Scientist: What is the target, and what are we starting from? I have these two sequences.
Target, a sulfur metabolism protein of the DsrH/TusB family from Thalassolituus, possibly one domain of it: MTIHMLFSANQQTLSEASAMLKDKDTLLLVGNGCYLAEQVKHSNSLALSQDMAARGQTNTTIKLISDSEWVELVASSDQVISWLD
Starting binder, a nanobody: QVQLVESGGGLVQAGGSLRLSCAASGFTISRGQVHWYRQAPGKEREWVAAIVRPEGSTHYADSVKGRFTISRDNAKNTVYLQMNSLKPEDTAVYYCNVYRIIRGSLGYDYWGQGTQVTVSA

Folding the sequences together gives this model.
């Protein structure tokens, strides 16, 4: 299972990451990536609660995880891919 | 080129302390997540601690909470694991691992060679 971490608010970058996502992979919104929460269509999608709150992103249905859960997710993954501008 | 070098392992008696270092070159260590793992002979690799975010948020496995402290010195591009109140069950090879952030490329996890910690009864 690969984790794709999206740090960018750029929709082109989300499109590139989405093209590489496999069904089992997780998309995690981090930092400015949280601004794209309403654009995400991948079923296994998460966002950091701290980062969502810091950006006022309260009107989304995306599942939120804590920093502790973020660390556990990374520690248990086979591969991590990061996307930023 | 990215390189991680662990150091600071050794032989200590139970109740003792050691400080491990993970020195990075070829990238800025504060721009990624740094994790410490350990592996004892015949056992699966176990996650120990992590430091994340530019401000240095720290996280620990339950088995080491209150005894181990992870820290980061950005000027030296180095992460430390201070291990206090060591127990024989802490005996393992300790590894640091970093996940760095690269635009449009695979984020590449990078492992050091490991440093042996042996805690005698």
């Amino acid at each position: 299972m690969t984790i794709h971490m999206l740090f960018s608010a750029n929709q082109q970058t989300l499109s590139e990451a989405s093209a590489m996502l496999k069904d089992k992979d997780t998309l995690l919104l981090v930092g400015n990536g949280c601004y794209l929460a309403e654009q995400v269509k991948h079923s296994n999608s998460l966002a950091l609660s701290q980062d969502m709150a810091a950006r006022g992103q309260t009107n989304t249905t995306i599942k939120l995880i804590s920093d502790s859960e973020w660390v556990e997710l990374v520690a248990s993954s086979d591969q991590v891919i990061s996307w930023l501008d | 080129q990215v390189q991680l070098v662990e150091s600071g392992g050794g032989l200590v008696q139970a109740g003792g302390s050691l400080r491990l270092s993970c020195a990075a070159s070829g990238f800025t260590i504060s721009r990624g997540q740094v994790h410490w793992y350990r592996q004892a002979p015949g056992k699966e690799r176990e996650w120990v601690a992590a430091i994340v975010r530019p401000e240095g948020s720290t996280h620990y496995a339950d088995s080491v909470k209150g005894r181990f402290t992870i820290s980061r010195d950005n000027a030296k591009n180095t992460v430390y694991l201070q291990m206090n109140s060591l127990k024989p069950e802490d005996t393992a090879v300790y590894y640091c691992n970093v996940y760095r952030i690269i635009r449009g490329s695979l984020g590449y996890d990078y492992w050091g060679q490991g440093t042996q910690v042996t805690v005698s009864a």

Colleague: The binder's site on the target joins two surfaces. One is helical: Trp70, Val71, Val74 and Ala75 offer nonpolar surface, with the acids Asp51, Asp67 and Glu72 around them. The other is the strand from Gln79 to Trp83, running into a loop with Leu84 and Asp85; Phe7 lies in another loop. In the starting model, the binder's CDR1, CDR2 and framework residue Trp47 cover mostly the helices, and CDR3 covers mostly the strand and loops. Numbers here simply count along each chain, not by an antibody scheme. Every structure and every outcome we discuss, good, bad or neutral, is a computed estimate and not a measurement.

Scientist: The first candidate carries three CDR3 substitutions: R100I, I101E and G104S. In the starting binder, Ile101 packs against the target's Phe7, Ser82 and Leu84, while Arg100 and Gly104 make only slight contacts nearby. What happens?

Colleague: The set is computed to be neutral, so the starting design stays the best design so far. Glu101 keeps Leu84 but loses Phe7 and Ser82; Ile100 and Ser104 graze Leu84. Perhaps this edge of the site tolerates some polarity, though three changes at once can't show which one matters.

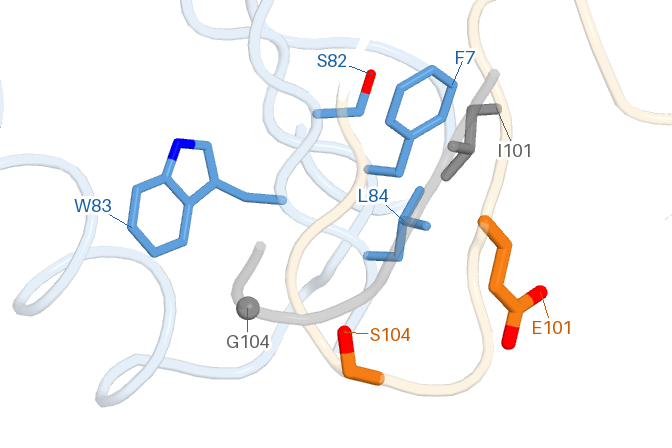
Close-up of I101E and G104S near the target's Phe7, Ser82, Trp83 and Leu84, with the old side chains in gray, the new ones in orange and the target's residues in blue. Throughout, dashed lines are the polar contacts of just the one model drawn; only those that persist from model to model count as bonds in the text.

Scientist: Next is S57T, in CDR2. Ser57 has no steady contact with the target.

Colleague: No real change is predicted, and the best design so far is kept. Thr57 makes no steady contact either. The binder's Ile101 picks up the target's Trp83, but that doesn't shift the ranking. A small polar residue replacing another, away from the target, would be expected to matter little.

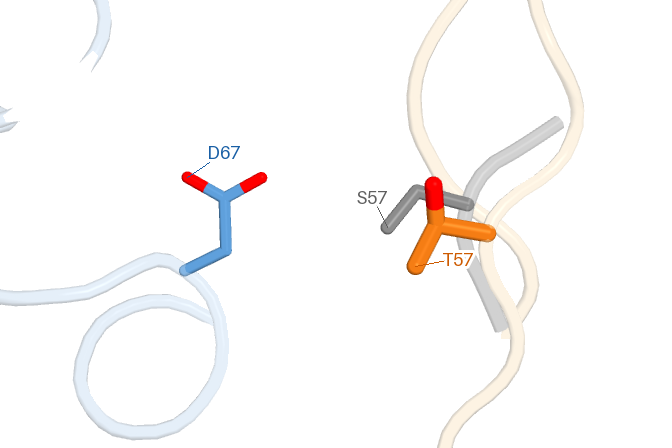
Close-up of S57T, with the target's Asp67 drawn.

Scientist: Then L106P, in CDR3. Leu106 packs against the target's Ile81. Can proline replace it?

Colleague: Yes, this substitution is computed to be favorable, and it is carried forward in the new best design so far. Pro106 keeps Ile81 and adds the target's Met20. The likely reason is that proline is still nonpolar, which suits those two nonpolar neighbors.

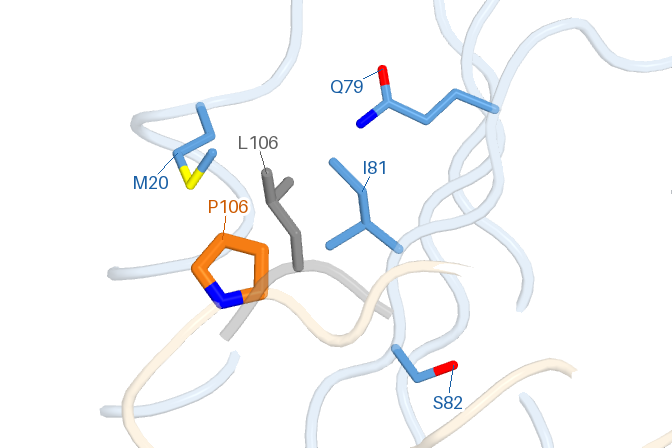
Close-up of L106P, with the target's Met20, Gln79, Ile81 and Ser82 drawn.

Scientist: Now R53E in CDR2, made on the design with Pro106. Arg53 forms salt bridges with the target's Asp51 and Asp67 and lies against Trp70.

Colleague: It is computed to be strongly unfavorable, and is dropped. The model no longer places the binder reliably, so no new contacts can be read. Charge is the probable cause: glutamate puts a negative group where the target already has two.

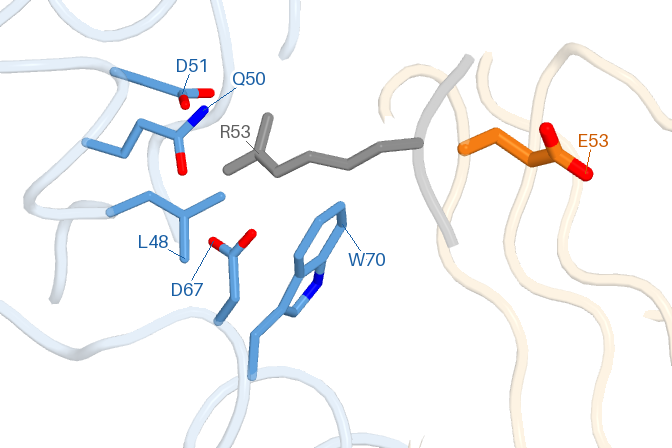
Close-up of R53E, the variant laid onto the earlier design's pose, with the target's Leu48, Gln50, Asp51, Asp67 and Trp70 drawn.

Scientist: The next candidate combines V52L in CDR2 with I101F and Y108W in CDR3. Val52 touches the target's Trp70, Ile101 touches Phe7, Ser82 and Leu84, and Tyr108 touches Gln79 and Ile81.

Colleague: Together they are computed to be highly unfavorable, so the Pro106 design remains the reference. Again there is no dependable placement to describe. All three side chains grow, so crowding is a reasonable suspicion, but nothing here singles out one of them.

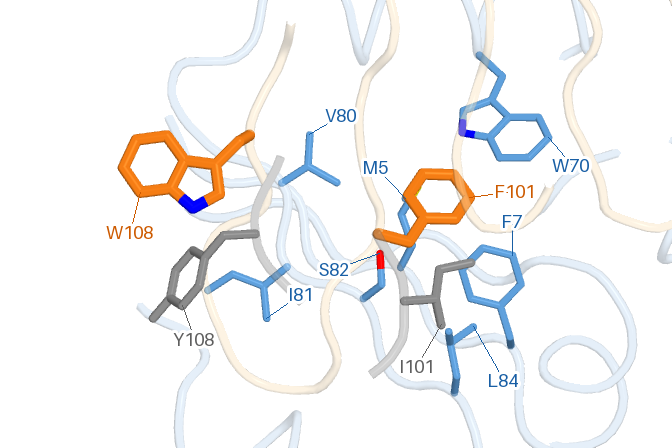
Close-up of I101F and Y108W, with the target's Met5, Phe7, Trp70, Val80, Ile81, Ser82 and Leu84 drawn.

Scientist: Back to position 53, with R53D. The arginine still bridges the target's Asp51 and Asp67 and covers Trp70. Does a shorter acid behave differently from glutamate?

Colleague: Not in the predictions: this too is computed to be very unfavorable and is set aside. The binding pose is lost to confidence once more. Since both acids fail by a wide margin, repulsion from the target's aspartates is the simplest inference.

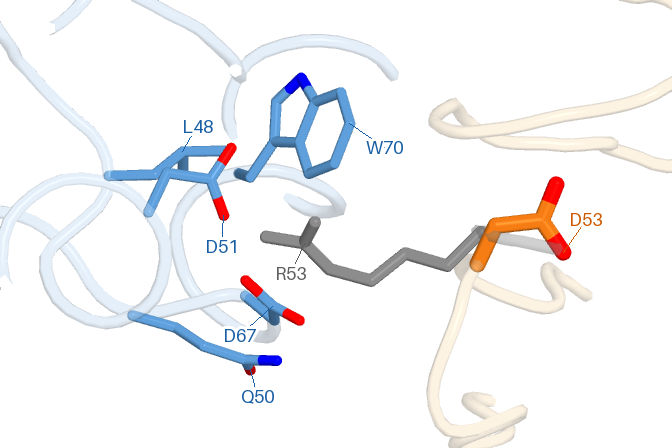
Close-up of R53D, with the target's Leu48, Gln50, Asp51, Asp67 and Trp70 drawn.

Scientist: And R53V, which removes the charge without reversing it?

Colleague: Also unfavorable by computation, though less severely than either acid; the best design so far is unchanged. Val53 has no steady contact. The binder's Arg31 moves in, forming salt bridges with the target's Asp51 and Asp67 and packing on Trp70. That substitute may soften the loss, but evidently doesn't make it good.

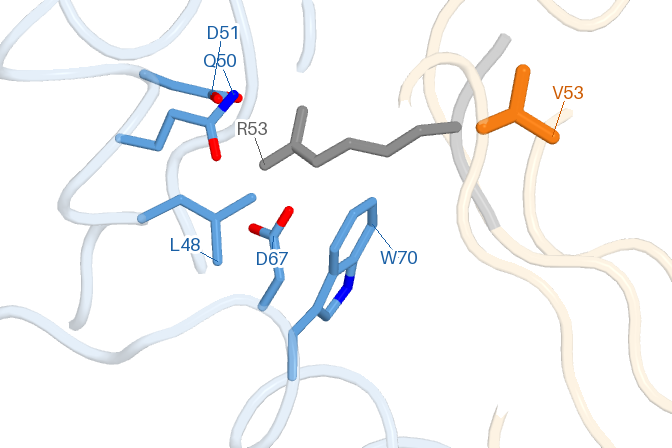
Close-up of R53V, with the target's Leu48, Gln50, Asp51, Asp67 and Trp70 drawn.

Scientist: Another triple: E55I in CDR2, with I102L and D109N in CDR3. Glu55 only brushes the target's Gln50, Asp109 only brushes Val80, and Ile102 has no steady contact.

Colleague: The combination is computed to be unfavorable and goes no further. Ile55 and Asn109 have no steady contact, and Leu102 just grazes the target's Leu84. The binder's Ala50 gains Val71, yet the ranking falls. These contacts don't explain why, and the three effects can't be separated.

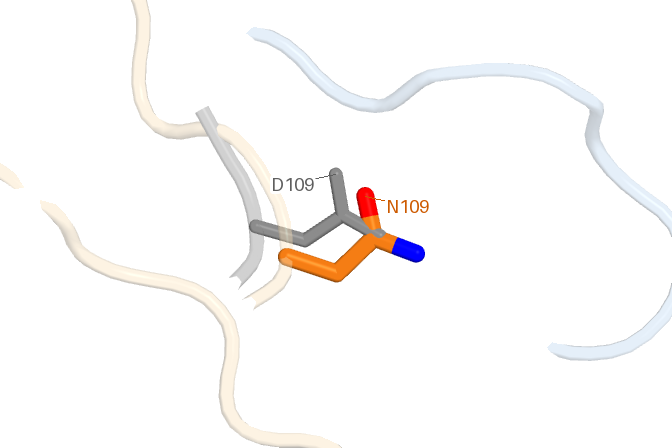
Close-up of D109N, with no target residue close enough to be drawn.

Scientist: Y108F, alone this time. Tyr108, in CDR3, packs on the target's Gln79 and Ile81, and the substitution removes only a hydroxyl.

Colleague: Even so, it is computed to be unfavorable, and Tyr108 stays. Phe108 has no steady contact with the target, and the binder's His59 loses Ser68. The ring is still there, so the tyrosine's polar hydroxyl probably matters, though the contacts don't show how.

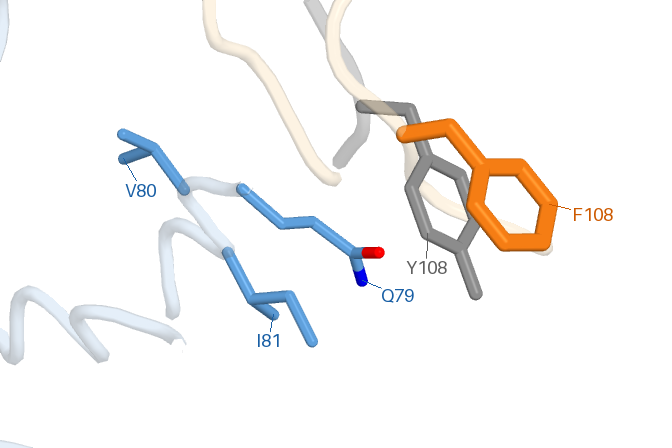
Close-up of Y108F, with the target's Gln79, Val80 and Ile81 drawn.

Scientist: Next come R53M in CDR2, and Y99I and G107I in CDR3. Arg53 has its salt bridges to Asp51 and Asp67, plus Trp70; Tyr99 packs on the target's Val74 and Val80; Gly107 lightly touches Val80, Ile81 and Ser82.

Colleague: The trio is computed to be severely unfavorable, with no trustworthy pose, and is rejected. Losing the arginine's charge would fit the result, but the other two changes may contribute as well.

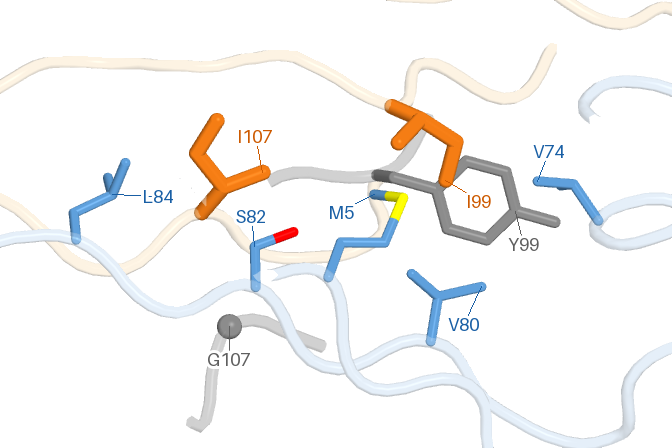
Close-up of Y99I and G107I, with the target's Met5, Val74, Val80, Ser82 and Leu84 drawn.

Scientist: What does G107I do by itself, then? The glycine has just those light contacts along the strand.

Colleague: On its own it is computed to be unfavorable, so Gly107 is retained. Ile107 still touches Val80 and Ile81 lightly, but not Ser82. Elsewhere the binder's Tyr37 gains the target's Ala75 and His59 loses Ser68. Glycine has no side chain, so the added bulk is the likely problem.

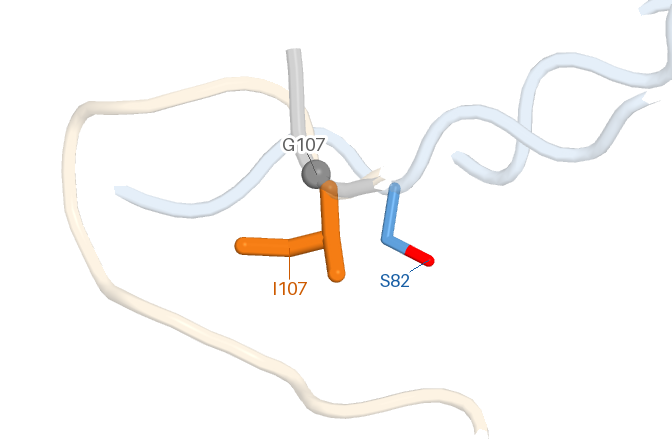
Close-up of G107I, with the target's Ser82 drawn.

Scientist: R103L, also in CDR3? Arg103 packs on the target's Leu84, and its side chain hydrogen-bonds to the backbone of Asp85.

Colleague: This one is computed to be neither favorable nor unfavorable, and the best design so far stands. Leu103 has no steady contact, and the binder's Tyr108 loses Gln79. The arginine's contacts at this edge apparently contribute little to the predicted ranking.

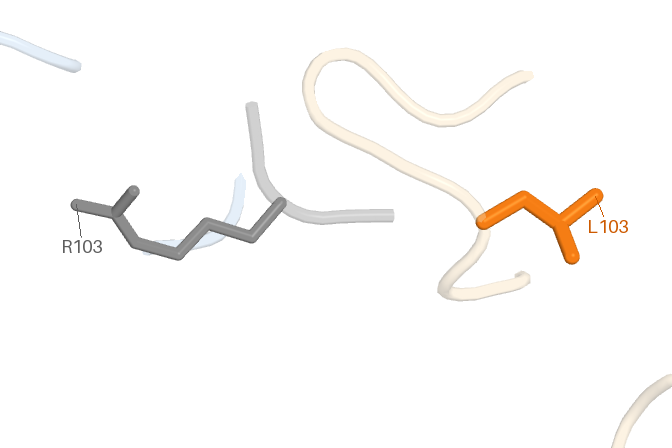
Close-up of R103L, the old binder laid onto the new pose, with no target residue close enough to be drawn.

Scientist: The following candidate has H35I in CDR1, V52I in CDR2 and G104Y in CDR3. His35 packs on the target's Val74, Val52 on Trp70, and Gly104 on nothing steadily.

Colleague: As a set, they are computed to be favorable, and all three join Pro106 in the new best design so far. Ile35 keeps Val74; Ile52 keeps Trp70 and adds Asp67 and Val71; Tyr104 still has no steady contact. Around them, the binder's Tyr37 gains Ala75, Trp47 gains Glu72 and Ala50 gains Val71, while His59 loses Ser68. More nonpolar surface facing a largely nonpolar helix may help, but no single substitution can claim the credit.

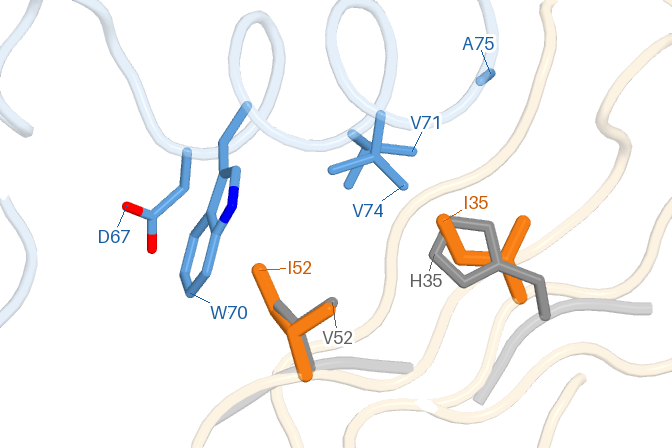
Close-up of V52I and H35I, with the target's Asp67, Trp70, Val71, Val74 and Ala75 drawn.

Scientist: On that design, S105V in CDR3. The serine's side chain hydrogen-bonds to the backbone of the target's Leu84.

Colleague: The effect is computed to be negligible, and Ser105 is kept. Val105 cannot make that side-chain bond and has no steady contact. By inference, the bond is worth little in this prediction.

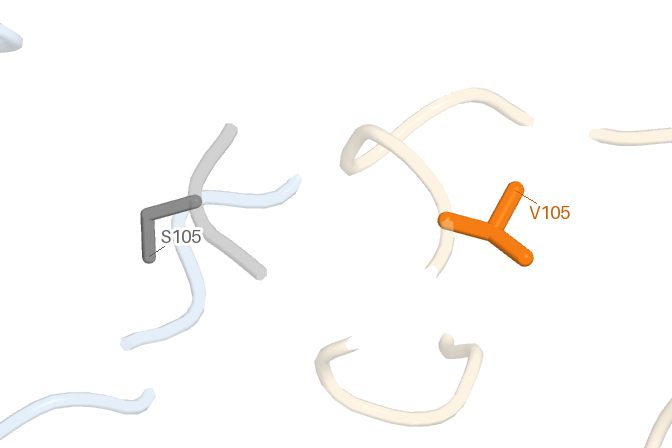
Close-up of S105V, the old binder laid onto the new pose, with no target residue close enough to be drawn.

Scientist: Now Q33E in CDR1. Gln33 packs on the target's Trp70. The size hardly changes, but a negative charge appears.

Colleague: It is computed to be highly favorable, and Glu33 enters the new best design so far. Glu33 still packs on Trp70, and the binder's His59 regains Ser68. Those contacts don't account for so large a gain, so the reason stays open.

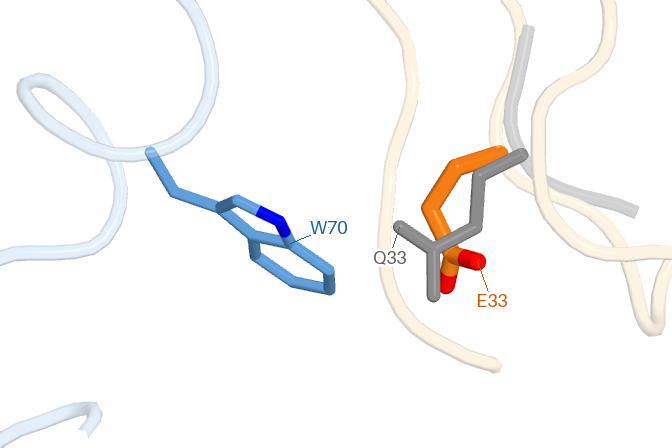
Close-up of Q33E, with the target's Trp70 drawn.

Scientist: And D109W, in CDR3? Asp109 packs on the target's Val80 and hydrogen-bonds to its backbone twice over, through its own backbone and through its side chain.

Colleague: That is computed to be unfavorable, so Asp109 remains. Trp109 still packs on Val80, but neither hydrogen bond persists. Swapping a small charged residue for a large aromatic one probably costs more in polar contacts than it returns in surface.

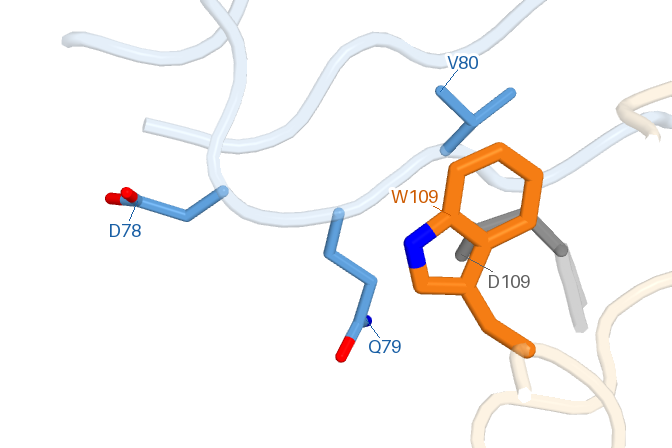
Close-up of D109W, with the target's Asp78, Gln79 and Val80 drawn.

Scientist: So which design comes out on top?

Colleague: The one with Q33E, H35I, V52I, G104Y and L106P. It is predicted to be far better than the start, with a confidently modelled interface.
Best design overall: QVQLVESGGGLVQAGGSLRLSCAASGFTISRGEVIWYRQAPGKEREWVAAIIRPEGSTHYADSVKGRFTISRDNAKNTVYLQMNSLKPEDTAVYYCNVYRIIRYSPGYDYWGQGTQVTVSA

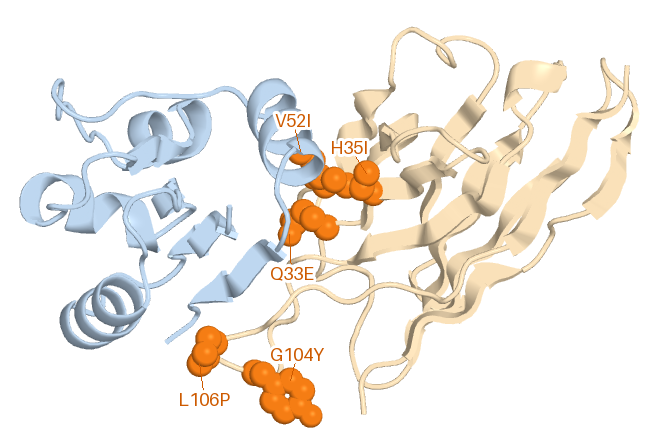
The whole final complex, with the target in pale blue, the binder in pale orange and the side chains that differ from the start as orange spheres.

Scientist: What does this target want from a binder, then?

Colleague: The predictions favor, above all, a positive charge at binder position 53, facing the target's Asp51 and Asp67. Both acids there are heavily penalized, and valine is worse too, even with Arg31 stepping in. Acid is not bad everywhere, though: glutamate at 33, beside Trp70, is strongly favored for reasons the contacts leave unclear.

Against the helix, nonpolar side chains at 35 and 52 look suitable, with isoleucine at both in the final design, but they were only tested together with G104Y. Along the strand, the predictions favor proline at 106, tyrosine rather than phenylalanine at 108, glycine rather than isoleucine at 107, and aspartate rather than tryptophan at 109. Asparagine at 109 and tryptophan at 108 appeared only in losing combinations, so their own effects are uncertain.

Positions 57, 103 and 105 tolerate the one substitution tried at each, which leaves them freer for other needs. What to avoid is negative charge at 53, added bulk at 107, and trading away the polar groups of Tyr108 and Asp109 for greasier surface.